Point mutations in a nanobody designed against YbeY

The starting design was a nanobody (VHH) modelled against the bacterial endoribonuclease YbeY, where it lay across several strands and an adjoining stretch rich in hydrophobic residues.

Target sequence: MSAILDLQLASDSADIPKQQDMQLWLDTLLSHQQLNKKEITVRIVDEAEIQQLNQQYRGKDKSTNVLSFPFEMPELVMPDGVHMDESISDFLGDIVVCTQVVKLESQQQNKLLAHHWAHMLIHGTLHLLGYDHIEDQDAEEMEGIEIAILQKLGIDDPYQNH

Starting nanobody sequence: QVQLQESGGGSVQAGGSLTLSCAASGYLSSGGLMGWFRQAPGKENEGVAAILLSNGATTYADSVKGRFTISRDNAKDTVYLRMNSLKPEDTAIYYCASFERGRVPNVWNVYWGQGTQVTVSS

Backbone model:
């Protein structure tokens, strides 16, 4: 088993995927990226909580689909300022996902709900691994990885249509 | 709520050895870490050694490198500090601490043990 999933359910929504499915999606991602034994916290929330986090950490007072929080080592008071490098941790960080936004987006984009969930978890986890999509070349790289992983799961390219 | 219980402190002659244990009760996530801290008389609390729960990576204060070893029993929620070649300046109250992630990402809950006295006689 490649991924260690710490699932935190902070929503009563009926639209949350089974943990078994989330485990499969994360295992497929780690295997594709040639990683093993990485821990990821997935917290599933309603709009109010993700709106609060988005405001606090992104300065945007609105809901969003997913927020990624890469792991940060706590400051330890050691003589001479010795510090562990976060990159050696097997804990990648936290992904916070809003059930209502994911469902709304799946309907707006005419996607199966489960497929859009898989995409959101894969997208959020690639951010924990240091990928971004700010520049066009970086976006093409990250999206290419997402497409390849989703294809292994039997899920169509979420970026197709041109 | 994590509760920590230290043991293994005591008095020893300079050059001797002691092993401290810290047993944790409650849930420890692999995204956390545990460490040993000490407070000598008239001094501020300082870090001695720490270990990541995810992969066992360690760090040490320069003053204890090569003499102290932090380790974890993978089958138990117990962390050890093996202290060799003890010096009088190692005399202190030794505290175990656990750094556990809270509900808000990257906000840490810190839990402290009660401390165990180590006294090193010249």
């Amino acid at each position: 088993m490649s991924a260690i999933l710490d699932l935190q359910l902070a929503s009563d929504s009926a639209d949350i995927p089974k943990q078994q499915d989330m485990q499969l999606w994360l295992d497929t991602l780690l295997s594709h990226q040639q990683l093993n034994k990485k821990e990821i916290t997935v917290r599933i929330v309603d709009e109010a909580e993700i709106q609060q986090l988005n405001q606090q950490y992104r300065g945007k007072d609105k809901s969003t689909n997913v927020l990624s929080f890469p792991f940060e080592m706590p400051e330890l008071v050691m003589p001479d300022g010795v510090h562990m490098d976060e990159s050696i941790s097997d804990f990648l960080g936290d992904i916070v996902v809003c059930t209502q936004v994911v469902k709304l987006e799946s309907q707006q984009q005419n996607k199966l709900l489960a497929h859009h969930w898989a995409h959101m978890l894969i997208h959020g986890t690639l951010h924990l691994l240091g990928y971004d999509h700010i520049e066009d070349q970086d976006a093409e790289e990250m999206e290419g990885i997402e497409i390849a992983i989703l294809q292994k799961l039997g899920i169509d390219d979420p970026y197709q249509n041109h | 709520q994590v509760q920590l219980q230290e043991s293994g402190g005591g008095s020893v002659q300079a050059g001797g050895s002691l092993t401290l244990s810290c047993a944790a009760s409650g849930y420890l996530s692999s995204g956390g870490l545990m460490g040993w801290f000490r407070q000598a008389p008239g001094k501020e609390n300082e870090g001695v050694a720490a270990i990541l729960l995810s992969n066992g990576a360690t760090t040490y204060a320069d003053s204890v490198k090569g003499r102290f070893t932090i380790s974890r029993d993978n089958a138990k929620d117990t962390v050890y500090l093996r202290m060799n070649s003890l010096k009088p300046e190692d005399t202190a109250i030794y505290y175990c601490a656990s750094f556990e992630r809270g509900r808000v990402p990257n906000v840490w809950n810190v839990y402290w043990g009660q401390g165990t006295q180590v006294t090193v006689s010249s």

All structures and binding effects were computed, not measured, and may be mistaken. Numbering is sequential along each chain and follows no antibody scheme.

In the binder's CDR3, Arg101 formed salt bridges with target Asp6 and Asp94, while Phe99, Pro105, Asn106 and Trp108 lined the target segment from Phe69 to Leu76. CDR2 rested against target Met73, Met84 and Ile88 to Asp90, and Ser30 of CDR1 hydrogen-bonded to target Glu39.

(1) With L52F, the predicted complex seemed more tightly bound than the starting one. In CDR2, Leu52 had contacted target Met73, Met84, Ile88 and Ser89. Phe52 kept Met73 and Ile88 and exchanged the others for target Phe71 and Phe91, suggesting that a ring suited this aromatic patch. The pose shifted: binder Ser54 replaced Ser30 as the partner of target Glu39, and binder Asp62 moved away from the like-charged target Asp80. This variant became the baseline.

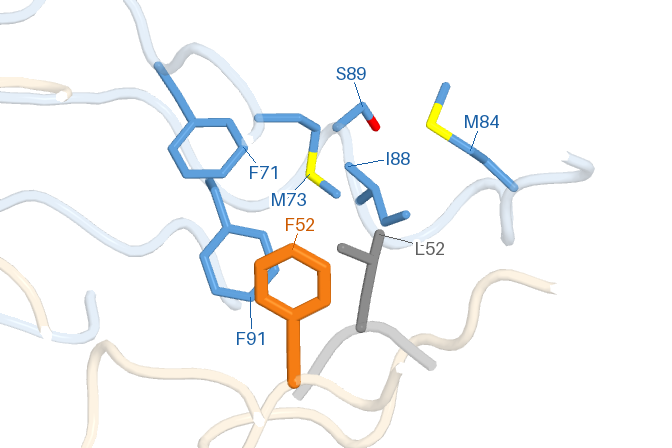
L52F beside target Phe71, Met73, Ile88 and Phe91, with the old side chain in gray, the new one in orange and target residues in blue. Here and below, any dashes link polar atoms that lie close in one sampled model; the text follows the consensus of the predictions, so the two can differ.

(2) R101S was predicted to give a far poorer binder than the baseline. Arg101 of CDR3 had made a hydrogen bond to target Thr41 and a salt bridge to target Asp94. A short, neutral serine presumably could not replace that reach and charge, although the variant could not be placed reliably on the target.

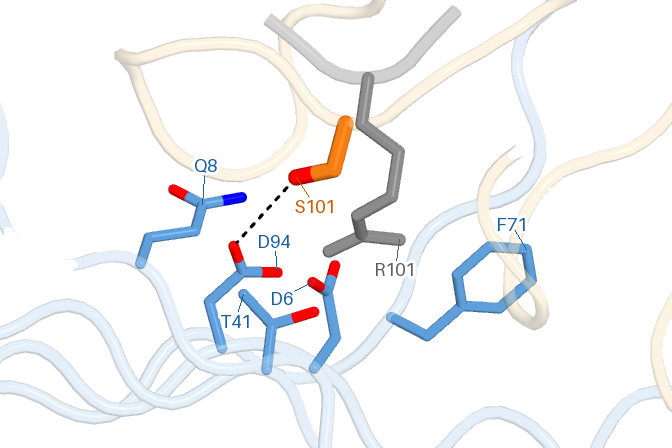
R101S with target Asp6, Thr41 and Asp94.

(3) For R103W, computed binding to the target held about steady. Arg103 of CDR3 had lain against target Arg43, bringing positive charges together. Trp103 removed that pairing and contacted target Arg43 and Glu49, but with no evident net benefit, and arginine was retained.

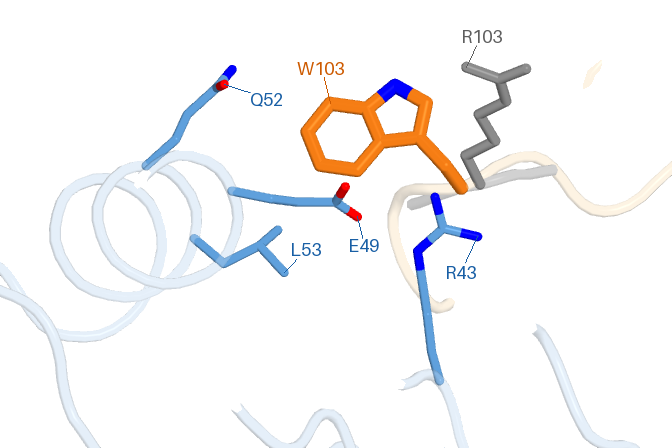
R103W with target Arg43, Glu49, Gln52 and Leu53.

(4) With W108N, the modelled complex seemed far more loosely bound. The indole of Trp108 in CDR3 had rested on target Phe71 and Pro74, a nonpolar surface that a small amide would probably cover poorly. The variant's position was too uncertain for new contacts to be assigned.

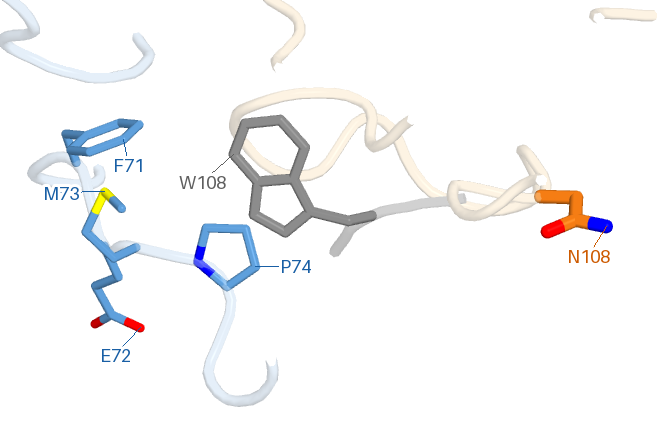
W108N laid onto the baseline pose, with target Phe71, Glu72, Met73 and Pro74.

(5) P105F was expected to make a much poorer binder than the baseline. Pro105 of CDR3 had fitted against target Phe69 and Asp94, and no dependable binding mode emerged with phenylalanine. The larger ring may have crowded the site, or the loop may have needed proline's rigidity.

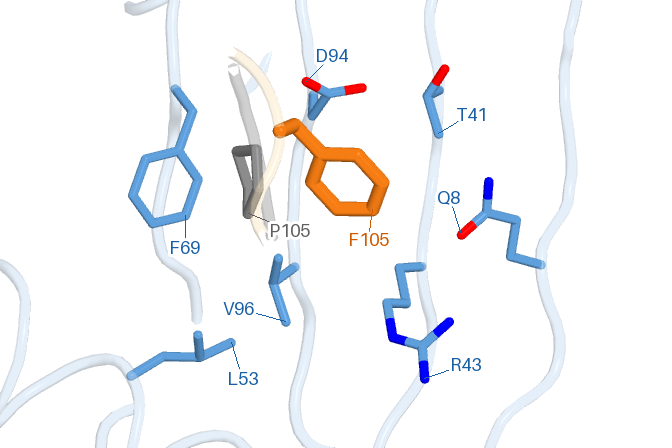
P105F with target Thr41, Arg43, Phe69, Asp94 and Val96.

(6) For N106S, predicted binding was far lower. Asn106 of CDR3 had hydrogen-bonded to the backbone of target Pro70 and Glu72, whereas Ser106 only grazed target Tyr57. Serine, though polar, was probably too short to stand in for the amide.

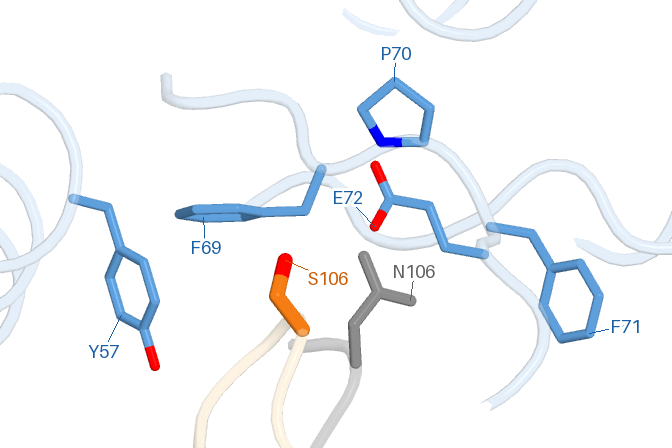
N106S with target Tyr57, Pro70 and Glu72.

(7) With S30N, the computed complex seemed about as tightly bound as before. Ser30 of CDR1 only brushed target Glu39 in the baseline, and Asn30 had no persistent partner, so little appeared to depend on this side chain. The mutation was not kept.

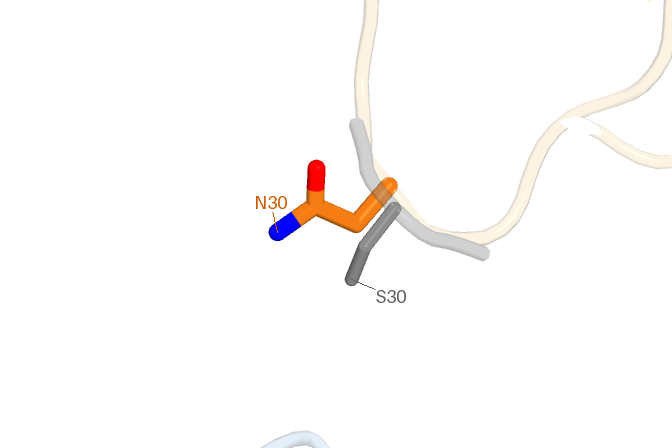
S30N, with no target residue near enough to be drawn.

(8) T59N was predicted to yield a poorer binder than the baseline. Thr59 of CDR2 had contacted target Val82 and Met84. Asn59 kept Met84 and hydrogen-bonded to the backbone of target His83, but the main-chain bonds from binder Thr58 and Tyr60 to target Asp85 and His83 were lost. Branched threonine may have better supported the extended backbone that this pairing required.

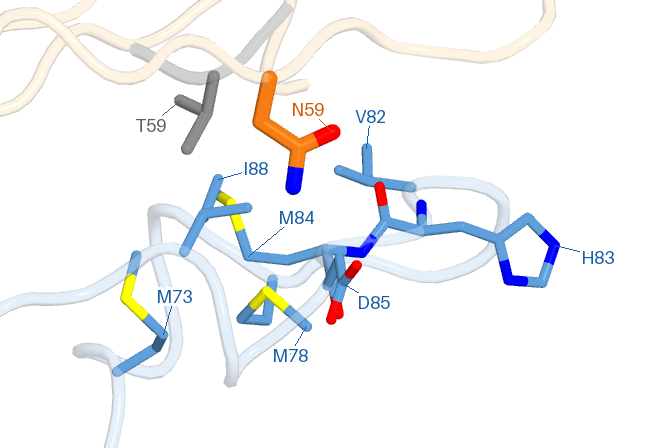
T59N with target Val82, His83, Met84 and Asp85.

(9) For S29D, predicted binding was far higher. Neither Ser29 nor Asp29 of CDR1 made a lasting contact with the target. Elsewhere, binder Thr59 lost contact with target Val82, and binder Asp62 with target His83. These changes did not explain the gain, and an effect on loop shape or longer-range electrostatics remained conjecture. L52F/S29D became the baseline.

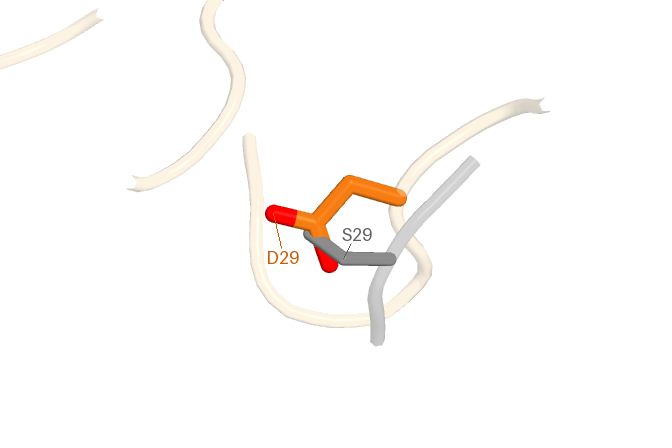
S29D, with no target residue near enough to be drawn.

(10) With S54N, the modelled complex seemed much more loosely bound. Ser54 of CDR2 had hydrogen-bonded to target Glu39, whereas Asn54 leaned on target Phe91. A backbone bond between binder Asp62 and target Gly81 also disappeared. The compact hydroxyl probably met the carboxylate in a geometry that the longer amide could not reproduce.

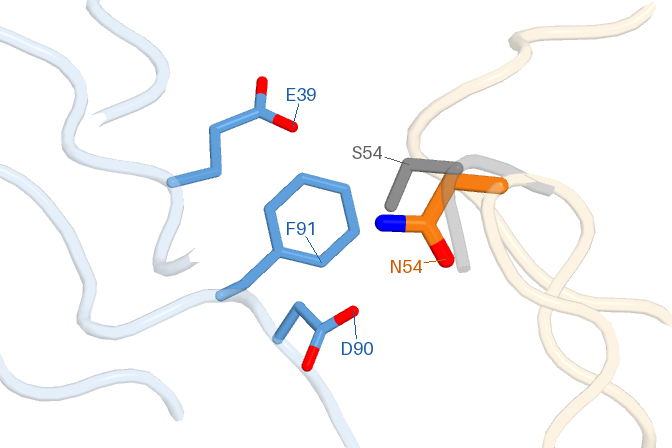
S54N with target Glu39, Asp90 and Phe91.

(11) V110T was predicted to leave the binder on par with the baseline. Neither valine nor the similarly shaped threonine consistently touched the target from this CDR3 position, which may explain the tolerance. Valine was retained.

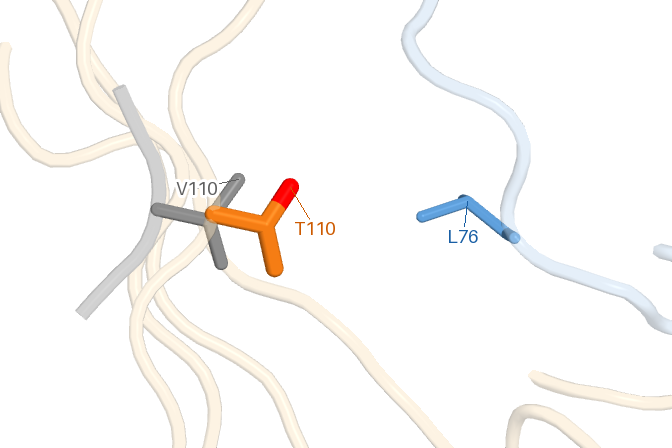
V110T with target Leu76.

(12) For N106F, computed binding was far lower. Phe106 of CDR3 settled against target Tyr57 and Phe69 but could not make asparagine's hydrogen bonds to the backbone of target Pro70 and Glu72. A new bond from binder Trp108 to the target Glu72 backbone did not compensate. Together with N106S, this pointed to a need for the amide itself.

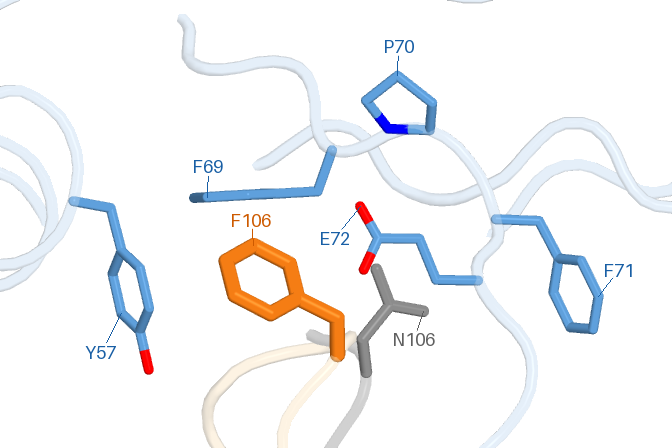
N106F with target Tyr57, Phe69, Pro70 and Glu72.

(13) With N55P, the predicted complex seemed far more loosely bound. Asn55 of CDR2 had hydrogen-bonded to the backbone of target Ser87 and contacted target Phe91. Pro55 instead lay against target Ile88, Ser89 and Asp90 in a shifted pose. Binder Phe52 lost target Phe91, and binder Ser54 switched from target Glu39 to Asp90. Proline, which cannot donate a hydrogen bond and restricts the backbone, may have disturbed the fit of the whole loop.

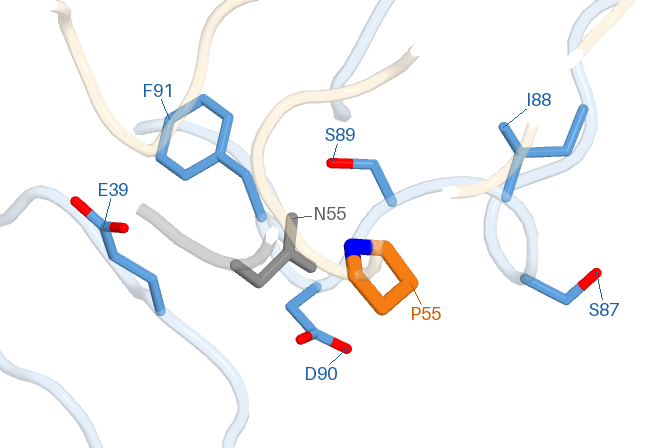
N55P with target Glu39 and Ser87 to Phe91.

(14) A57S was expected to give a far poorer binder than the baseline. Ala57 of CDR2 had nestled among target Asp85, Ser87 and Ile88. Ser57 hydrogen-bonded to the backbone of target Ser87 and Ile88, and binder Arg101 gained a salt bridge to target Glu39. As with T59N, however, binder Thr58 and Tyr60 lost their main-chain bonds and binder Asn55 left target Phe91, suggesting that the new polar contacts displaced a better arrangement.

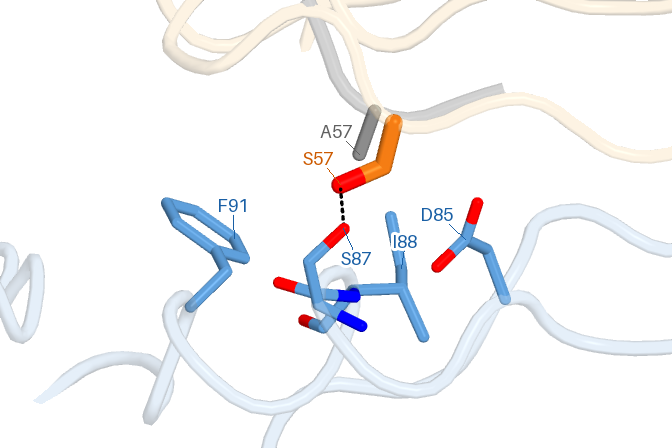
A57S with target Asp85, Ser87, Ile88 and Phe91.

(15) For S54P, predicted binding was lower. Like Asn54, Pro54 of CDR2 contacted target Phe91 and gave up the hydrogen bond to target Glu39, again implicating the serine hydroxyl. New bonds from binder Asn55 to target Ser87 and from binder Trp108 to the target Glu72 backbone may have softened the loss.

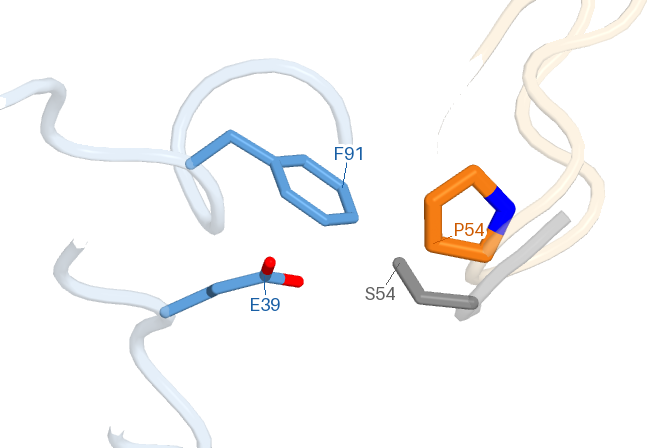
S54P with target Glu39 and Phe91.

The best design overall was L52F/S29D, which had a confidently modelled interface and was predicted to bind far better than the starting nanobody.

Final nanobody sequence: QVQLQESGGGSVQAGGSLTLSCAASGYLDSGGLMGWFRQAPGKENEGVAAIFLSNGATTYADSVKGRFTISRDNAKDTVYLRMNSLKPEDTAIYYCASFERGRVPNVWNVYWGQGTQVTVSS

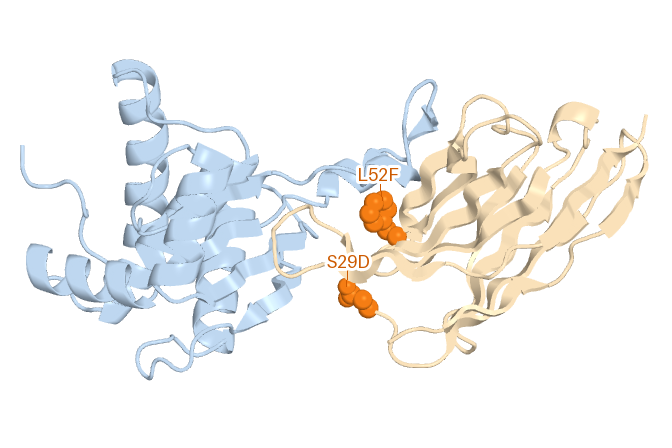
The whole final complex, with the target in pale blue, the binder in pale orange and the side chains of binder Asp29 and Phe52 as orange spheres.

Overall, the predictions favored aromatic side chains at binder positions 52 and 108 to cover target Phe71, Met73, Pro74, Ile88 and Phe91. In CDR3 they also favored a compact proline at 105, an asparagine at 106 to bond to the target backbone, and arginine over serine at 101, although its early salt bridges were not evident in the final model. In CDR2 they favored serine at 54 facing target Glu39, asparagine at 55, and alanine at 57 with threonine at 59, which preserved backbone pairing with target His83 and Asp85. Aspartate at binder position 29 was strongly favored for no visible reason, while positions 30, 103 and 110 tolerated the substitutions tried. The predictions disfavored shrinking the CDR3 anchors, adding bulk at 105 or 106, placing proline at 54 or 55, and gaining side-chain hydrogen bonds at the expense of main-chain pairing.